The starting design is a nanobody against a response regulator from an unclassified Variovorax, possibly just one domain of that protein. Structures and binding effects are computational predictions, with no experimental measurement behind them.

Target: MNRATFVVEDIQVIRDELMPSMVELANARLVGFADNEADAVDWFHDHANVWDDAVIDLFYPHGTGLGVLAALVGRSFDQRAIVLTNYCTESMRARCSALGADAIFDKSTQLDGFFAYLRRTVR

Starting nanobody: QVQLQESGGGLVQPGGSLRLSCSASGSTSGIDVSGWYRQALGKQRELVANINNAGGTRYIDSVKGRFTISRDNAKNMVYLQMNSLKPEDTAVYFCNAFDTRRYSEDDDGLYWGQGTQVTVSS

In silico complex, binder last:
Amino acid sequence: MNRATFVVEDIQVIRDELMPSMVELANARLVGFADNEADAVDWFHDHANVWDDAVIDLFYPHGTGLGVLAALVGRSFDQRAIVLTNYCTESMRARCSALGADAIFDKSTQLDGFFAYLRRTVR
Amino acid sequence: QVQLQESGGGLVQPGGSLRLSCSASGSTSGIDVSGWYRQALGKQRELVANINNAGGTRYIDSVKGRFTISRDNAKNMVYLQMNSLKPEDTAVYFCNAFDTRRYSEDDDGLYWGQGTQVTVSS
Repeated sequence: MNRATFVVEDIQVIRDELMPSMVELANARLVGFADNEADAVDWFHDHANVWDDAVIDLFYPHGTGLGVLAALVGRSFDQRAIVLTNYCTESMRARCSALGADAIFDKSTQLDGFFAYLRRTVR
Repeated sequence: QVQLQESGGGLVQPGGSLRLSCSASGSTSGIDVSGWYRQALGKQRELVANINNAGGTRYIDSVKGRFTISRDNAKNMVYLQMNSLKPEDTAVYFCNAFDTRRYSEDDDGLYWGQGTQVTVSS
């Protein structure tokens, strides 16, 4: 069963490479994207039961992925909040974990792990 | 900066209840997630529960149905009601608070209390 996946990523070139790869390598069913925190938070507020995976980058020109994670604290048991970002320090991992992220991956060193995690159909 | 102070820990028999309190002071208006963590002797600190400004909550499986996190915004308080306590719940309990809009070299927006001991023994 393809998991409904929403992407929060502000850079179009990265979206254009990442989103087809998520379909091809992880069998994701893309249900949309947002390029900023406010639009992402609004989307999740309006679509609480129609997504399975949220793939979240942390840094935007206005707003952060940390604010998106905070908005997702009350998500259902079967919904995963997955961080995928370029700057995945120990401090950032601790902050994402404190906000309830299910997994955290570095785009530059951990893409294979990210796709493997995303492919898992069991929560 | 935000300062957090836990209270309400103690010694209790199995099956008993405790209510932990966390008071927040300082620059608290930007806090958007609060939580409780615990650390048993010789183990890593683990999440117990957290709560966001919209009232959304998460709990670890071992405490679901027994523990309830809540908040009182007027008092800048976060609570953890712990019922049906078991010996494996014995730990130091820490509250935390997170202001996701604060991030600098000197203030990463993640604040911790000093901890309060909970001991469940017969």

Numbering is sequential along each chain, not by an antibody scheme. The nanobody sits across two target helices and nearby loops. At one helix, its Val33 (CDR1) and Asn52 (CDR2) meet the target's Ala70 and Val73. At the other, Phe98, Thr100, Asp108 and Leu110 of CDR3 cover the target's Arg95, Ala98 and Leu99. The binder's Tyr37 and Asn50 hydrogen-bond to the Ala98 backbone, and its Arg58 forms a salt bridge with the target's Asp102.

## Design 1

F98L/Y103Q outperforms the start in silico and becomes the current lead. In CDR3, Leu98 keeps the phenylalanine's packing against target Arg95 and Leu99 but gives up Ala98. Gln103, like the tyrosine, only grazes the target. The binder's Arg102, Asp108 and Leu110 gain contacts with target Arg95, Ser91 and Ala94, respectively. The loop may be seating better, though neither mutation can be credited alone.

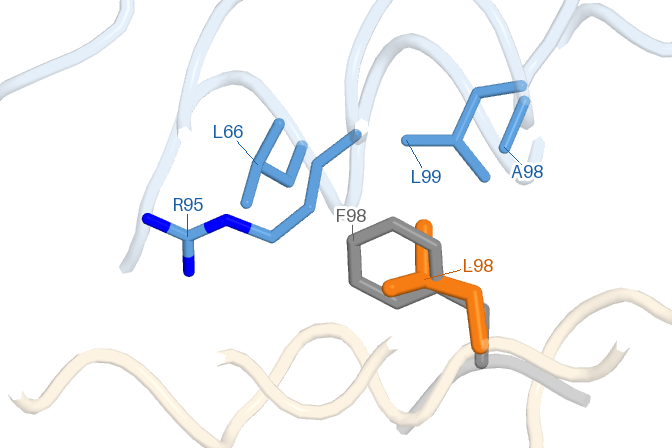
F98L beside target Leu66, Arg95, Ala98 and Leu99, with the old side chain gray, the new one orange and target residues blue. Each close-up shows one of several predicted models, with close polar atoms joined by dashes; the text follows the consensus of the predictions, so the two can differ.

## Design 2

N50L, in CDR2, is a predicted gain and is carried forward. The hydrogen bond to the target's Ala98 backbone disappears, and leucine lies lightly against Val73, Ala98, Leu99 and Gly100. This largely nonpolar patch may suit a hydrocarbon better than an amide that must shed water to bind.

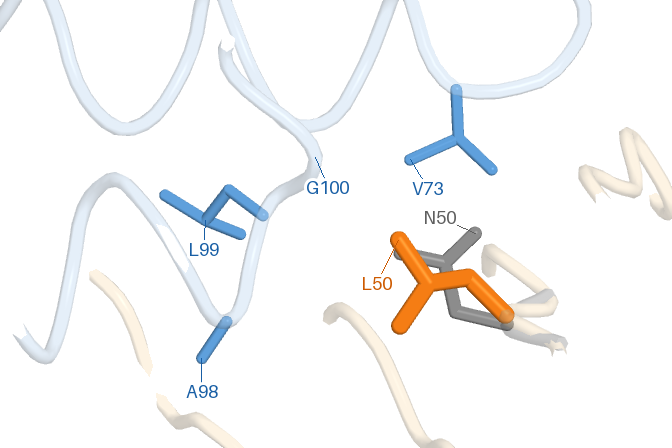
N50L with target Val73, Ala98, Leu99 and Gly100.

## Design 3

D108N makes no clear difference to the calculation, so the lead stands. This CDR3 residue keeps its backbone hydrogen bond to target Arg95, and the asparagine also bonds to Ser91. A main-chain bond needs no particular side chain, which may explain why the charge is dispensable.

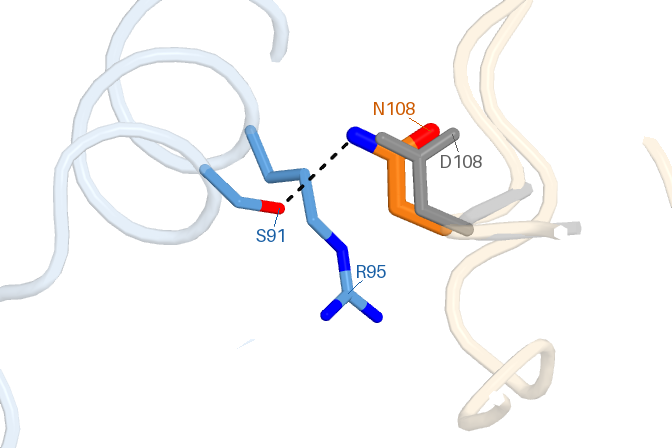
D108N with target Ser91 and Arg95.

## Design 4

T57E is neutral in silico and is not kept. Both threonine and glutamate merely brush target Val73 and Gly74 from CDR2, and the added charge finds no partner.

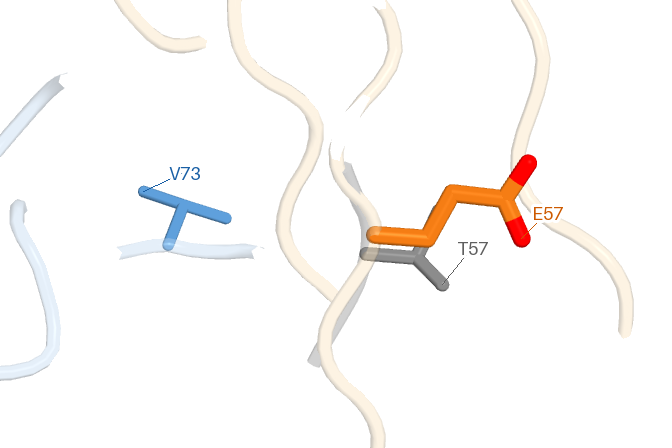
T57E near target Val73.

## Design 5

L98W/R101H brings a large predicted loss. Trp98 adds target Leu66 and Ala98 to the leucine's packing partners, while binder Leu110 loses Ala94. His101 replaces a salt bridge to target Glu37 with a hydrogen bond and packing. The bulky indole could be displacing CDR3, or the lost charge pair could matter; this design cannot separate them.

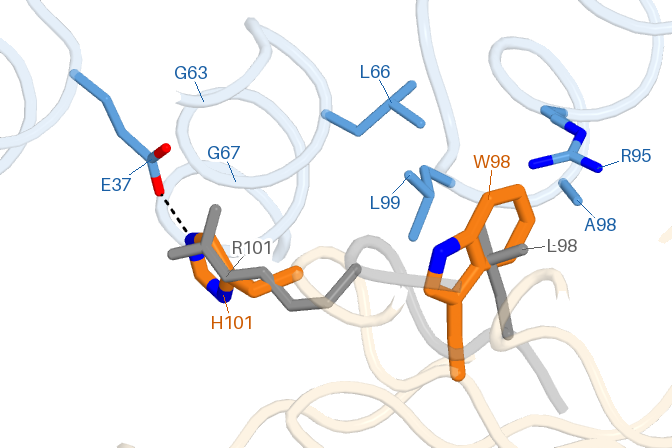
L98W/R101H with target Glu37, Leu66, Arg95, Ala98 and Leu99.

## Design 6

The calculation strongly disfavors G56L/N96R. Leu56 in CDR2 adds only a glancing contact with target Ala71. Arg96 in CDR3 presses on target Ala98, which the asparagine hardly reached, and binder Val33 loses Val73. Either larger side chain might shift the nanobody on the helices.

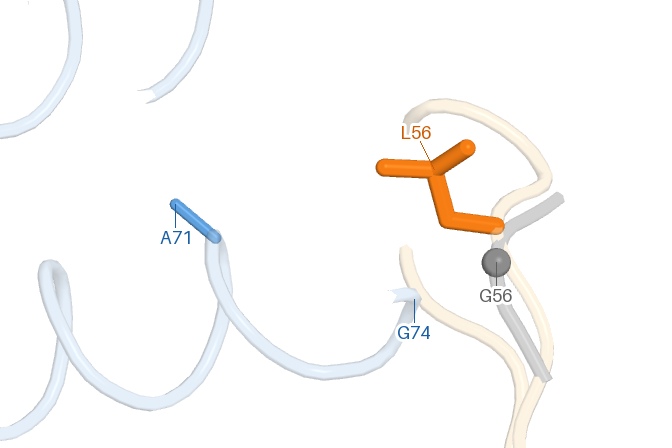
G56L near target Ala71 and Gly74.

## Design 7

V33I/I51W underperforms the lead by a wide margin in silico. Ile33 keeps target Val73 and Leu99 but loses Ala70. In CDR2, Ile51 had skimmed Val73, whereas Trp51 makes no lasting target contact. Position 51 usually faces into the nanobody, so tryptophan may disturb the loop, but the blame could lie with either mutation.

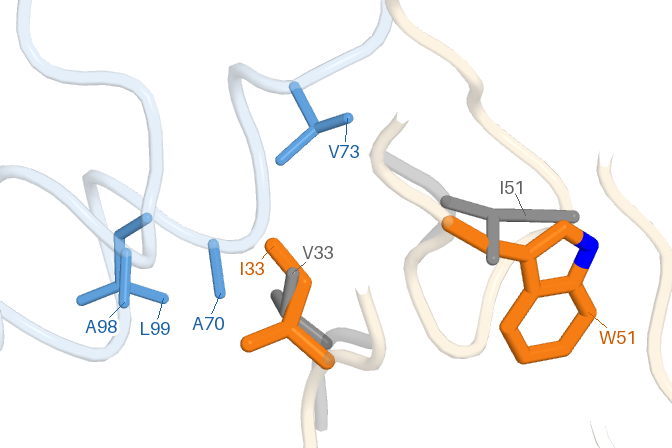
V33I/I51W with target Ala70, Val73, Ala98 and Leu99.

## Design 8

L50P/G56S is predicted to impair binding. Pro50 packs against target Val73 but loses the leucine's light contact with Ala98, Leu99 and Gly100. Ser56 grazes Val73 and Gly74 as glycine did. Binder Arg58 also loses a hydrogen bond to the target's Arg75 backbone, perhaps because proline or the loss of glycine reshapes CDR2.

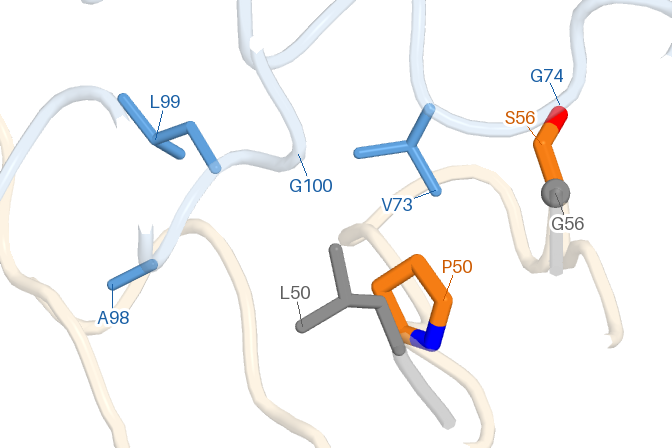
L50P/G56S with target Val73, Gly74, Ala98, Leu99 and Gly100.

## Design 9

With L110Y, the predicted loss is large. Leucine rests on target Ala94 and Arg95, whereas tyrosine rests on Arg95 and Ala98, and binder Leu98 no longer packs against Arg95. New packing elsewhere does not compensate, suggesting that the ring fits this part of the helix poorly.

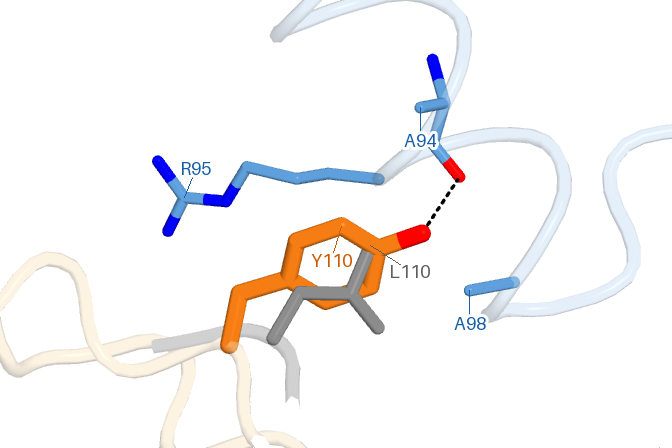
L110Y with target Ala94, Arg95 and Ala98.

## Design 10

R58G underperforms in silico. The CDR2 arginine packs against target Val73 and Arg75, bonds to the Arg75 backbone and pairs with Asp102. Glycine retains only a faint contact with Val73. Those interactions apparently outweigh any repulsion between the two arginines.

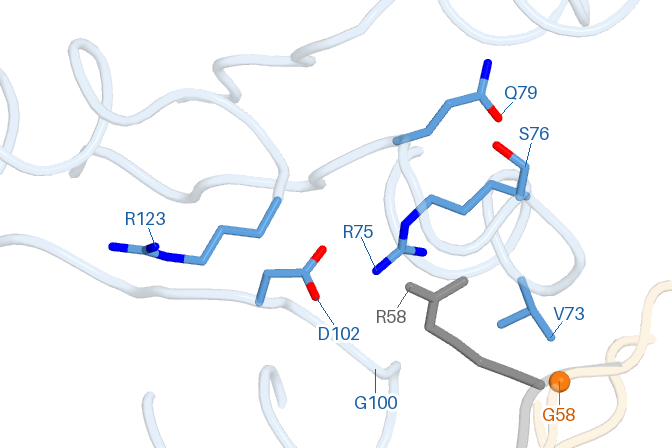
R58G with target Val73, Arg75, Asp102 and Arg123.

## Design 11

L98V is predicted to improve binding and joins F98L's partner Y103Q and N50L in the current lead. Valine keeps target Leu99 and exchanges Arg95 for Ala98, while binder Thr100 gains packing against Gly67. A shorter, branched side chain may let CDR3 settle closer to both helices.

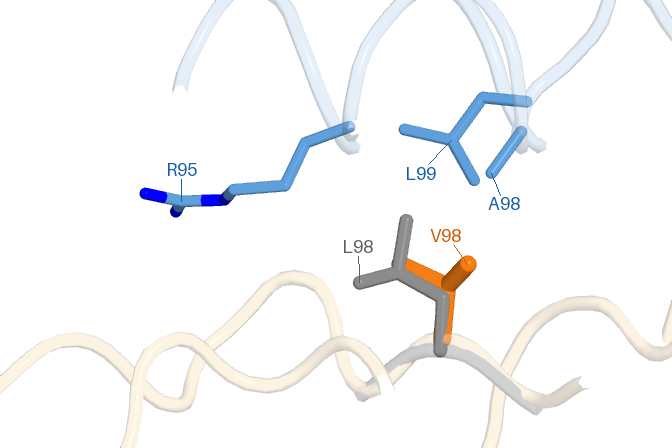
L98V with target Arg95, Ala98 and Leu99.

## Design 12

V98A is disfavored by the calculation. The alanine still reaches target Leu99 but not the target's Ala98, and a new backbone hydrogen bond from binder Asp99 to target Arg95 does not make up for it. A methyl group is probably too small to fill this space.

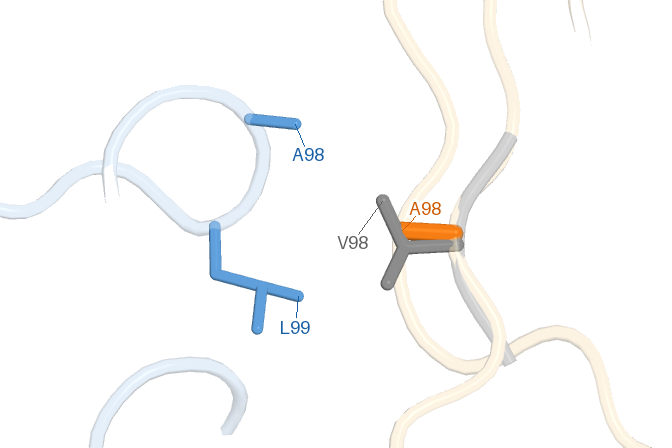
V98A with target Ala98 and Leu99.

## Design 13

L50F is predicted to impair binding severely. Phenylalanine packs against target Val73, Ala98 and Gly100, all of which leucine only brushes. Firmer contact need not mean a better fit: the rigid ring may crowd the space between the helices.

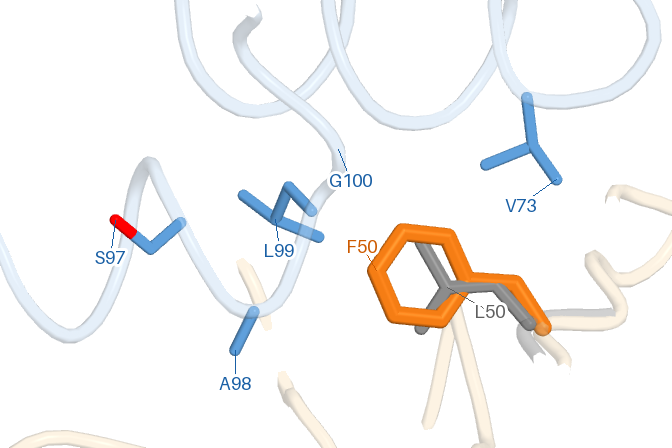
L50F with target Val73, Ala98, Leu99 and Gly100.

## Design 14

V33I/L50F falls far behind the lead in silico. Ile33 again loses target Ala70, and Phe50 presses on Val73, Ala98, Leu99 and Gly100. L50F alone gives a large predicted loss, so this shows only that isoleucine does not rescue it.

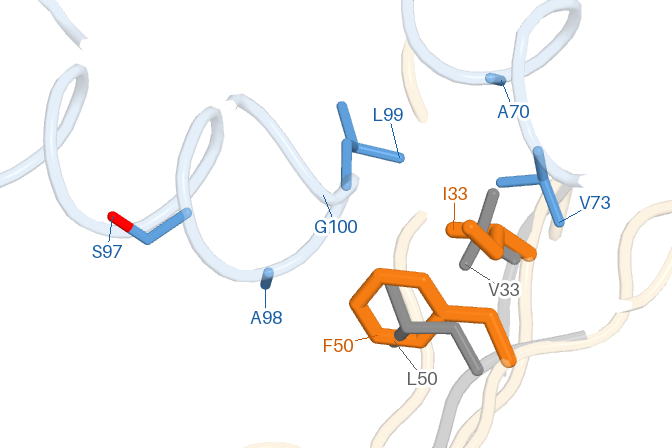
V33I/L50F with target Ala70, Val73, Ala98, Leu99 and Gly100.

## Design 15

D32F/R58G is heavily disfavored by the calculation. In CDR1, Phe32 loses the aspartate's slight contact with target Ala70, and Gly58 again gives up Arg75. Binder Val33, Thr100 and Leu110 lose Val73, Gly67 and Arg95, respectively. R58G alone cost less, which hints that D32F adds harm, although that test used an earlier lead.

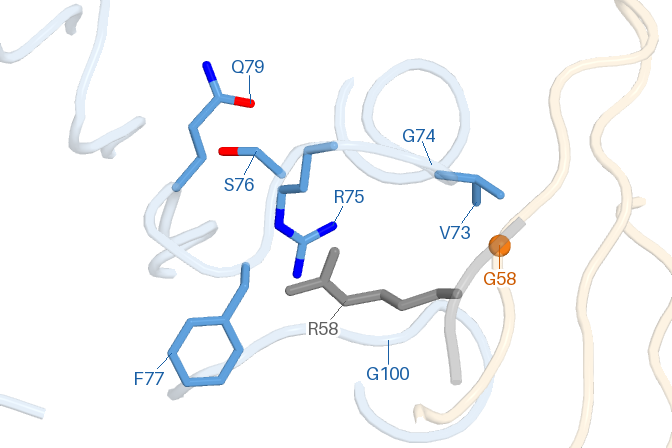
R58G with target Val73, Gly74 and Arg75.

## Design 16

G30S/R102V leaves predicted binding about level and is not adopted. Position 30 in CDR1 has no steady target contact with either residue. In CDR3, Val102 makes a backbone hydrogen bond to target Arg95, which the arginine only grazed. Neither side chain appears central to the interface.

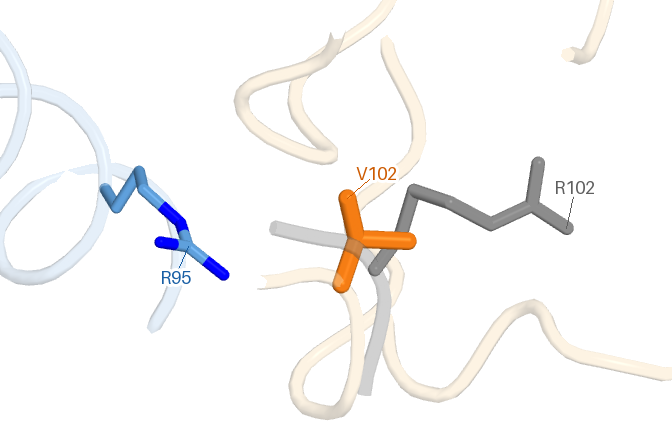
R102V with target Arg95.

## What the target wants

The best design overall is Design 11, N50L/F98V/Y103Q relative to the start. It far outperforms the start in silico, and its interface is predicted with confidence.

Final nanobody: QVQLQESGGGLVQPGGSLRLSCSASGSTSGIDVSGWYRQALGKQRELVALINNAGGTRYIDSVKGRFTISRDNAKNMVYLQMNSLKPEDTAVYFCNAVDTRRQSEDDDGLYWGQGTQVTVSS

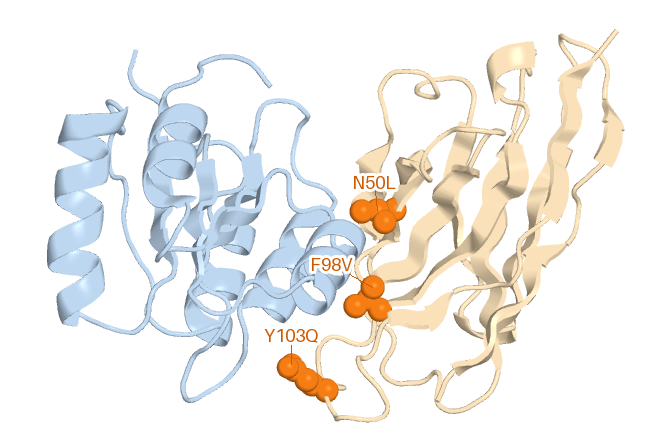
The whole final complex, with the target pale blue, the binder pale orange and side chains that differ from the start as orange spheres.

The predictions favor modest aliphatic side chains against the target's two helices. At binder position 98, valine suits target Ala98 and Leu99 better than leucine or alanine. Leucine is preferred to asparagine or phenylalanine at 50, and to tyrosine at 110, over Ala94 and Arg95. The binder's Val33 and Thr100 complete the packing around Leu66, Gly67, Ala70, Val73 and Leu99.

Polar contacts frame this patch. The calculation favors keeping binder Arg58, whose long side chain reaches the target's Arg75 backbone. In the final model, binder Asn52 bonds to the Ala70 backbone, and Gln103 and the Asp108 backbone bond to Arg95, though Asn52 is never varied and Gln103 is never tested alone. Binder positions 30, 57, 102 and 108 tolerate the substitutions tried.

The main thing to avoid is extra bulk at the interface, especially aromatic rings at 50 and 110, and possibly at 98. On this target, added contact often accompanies weaker predicted binding.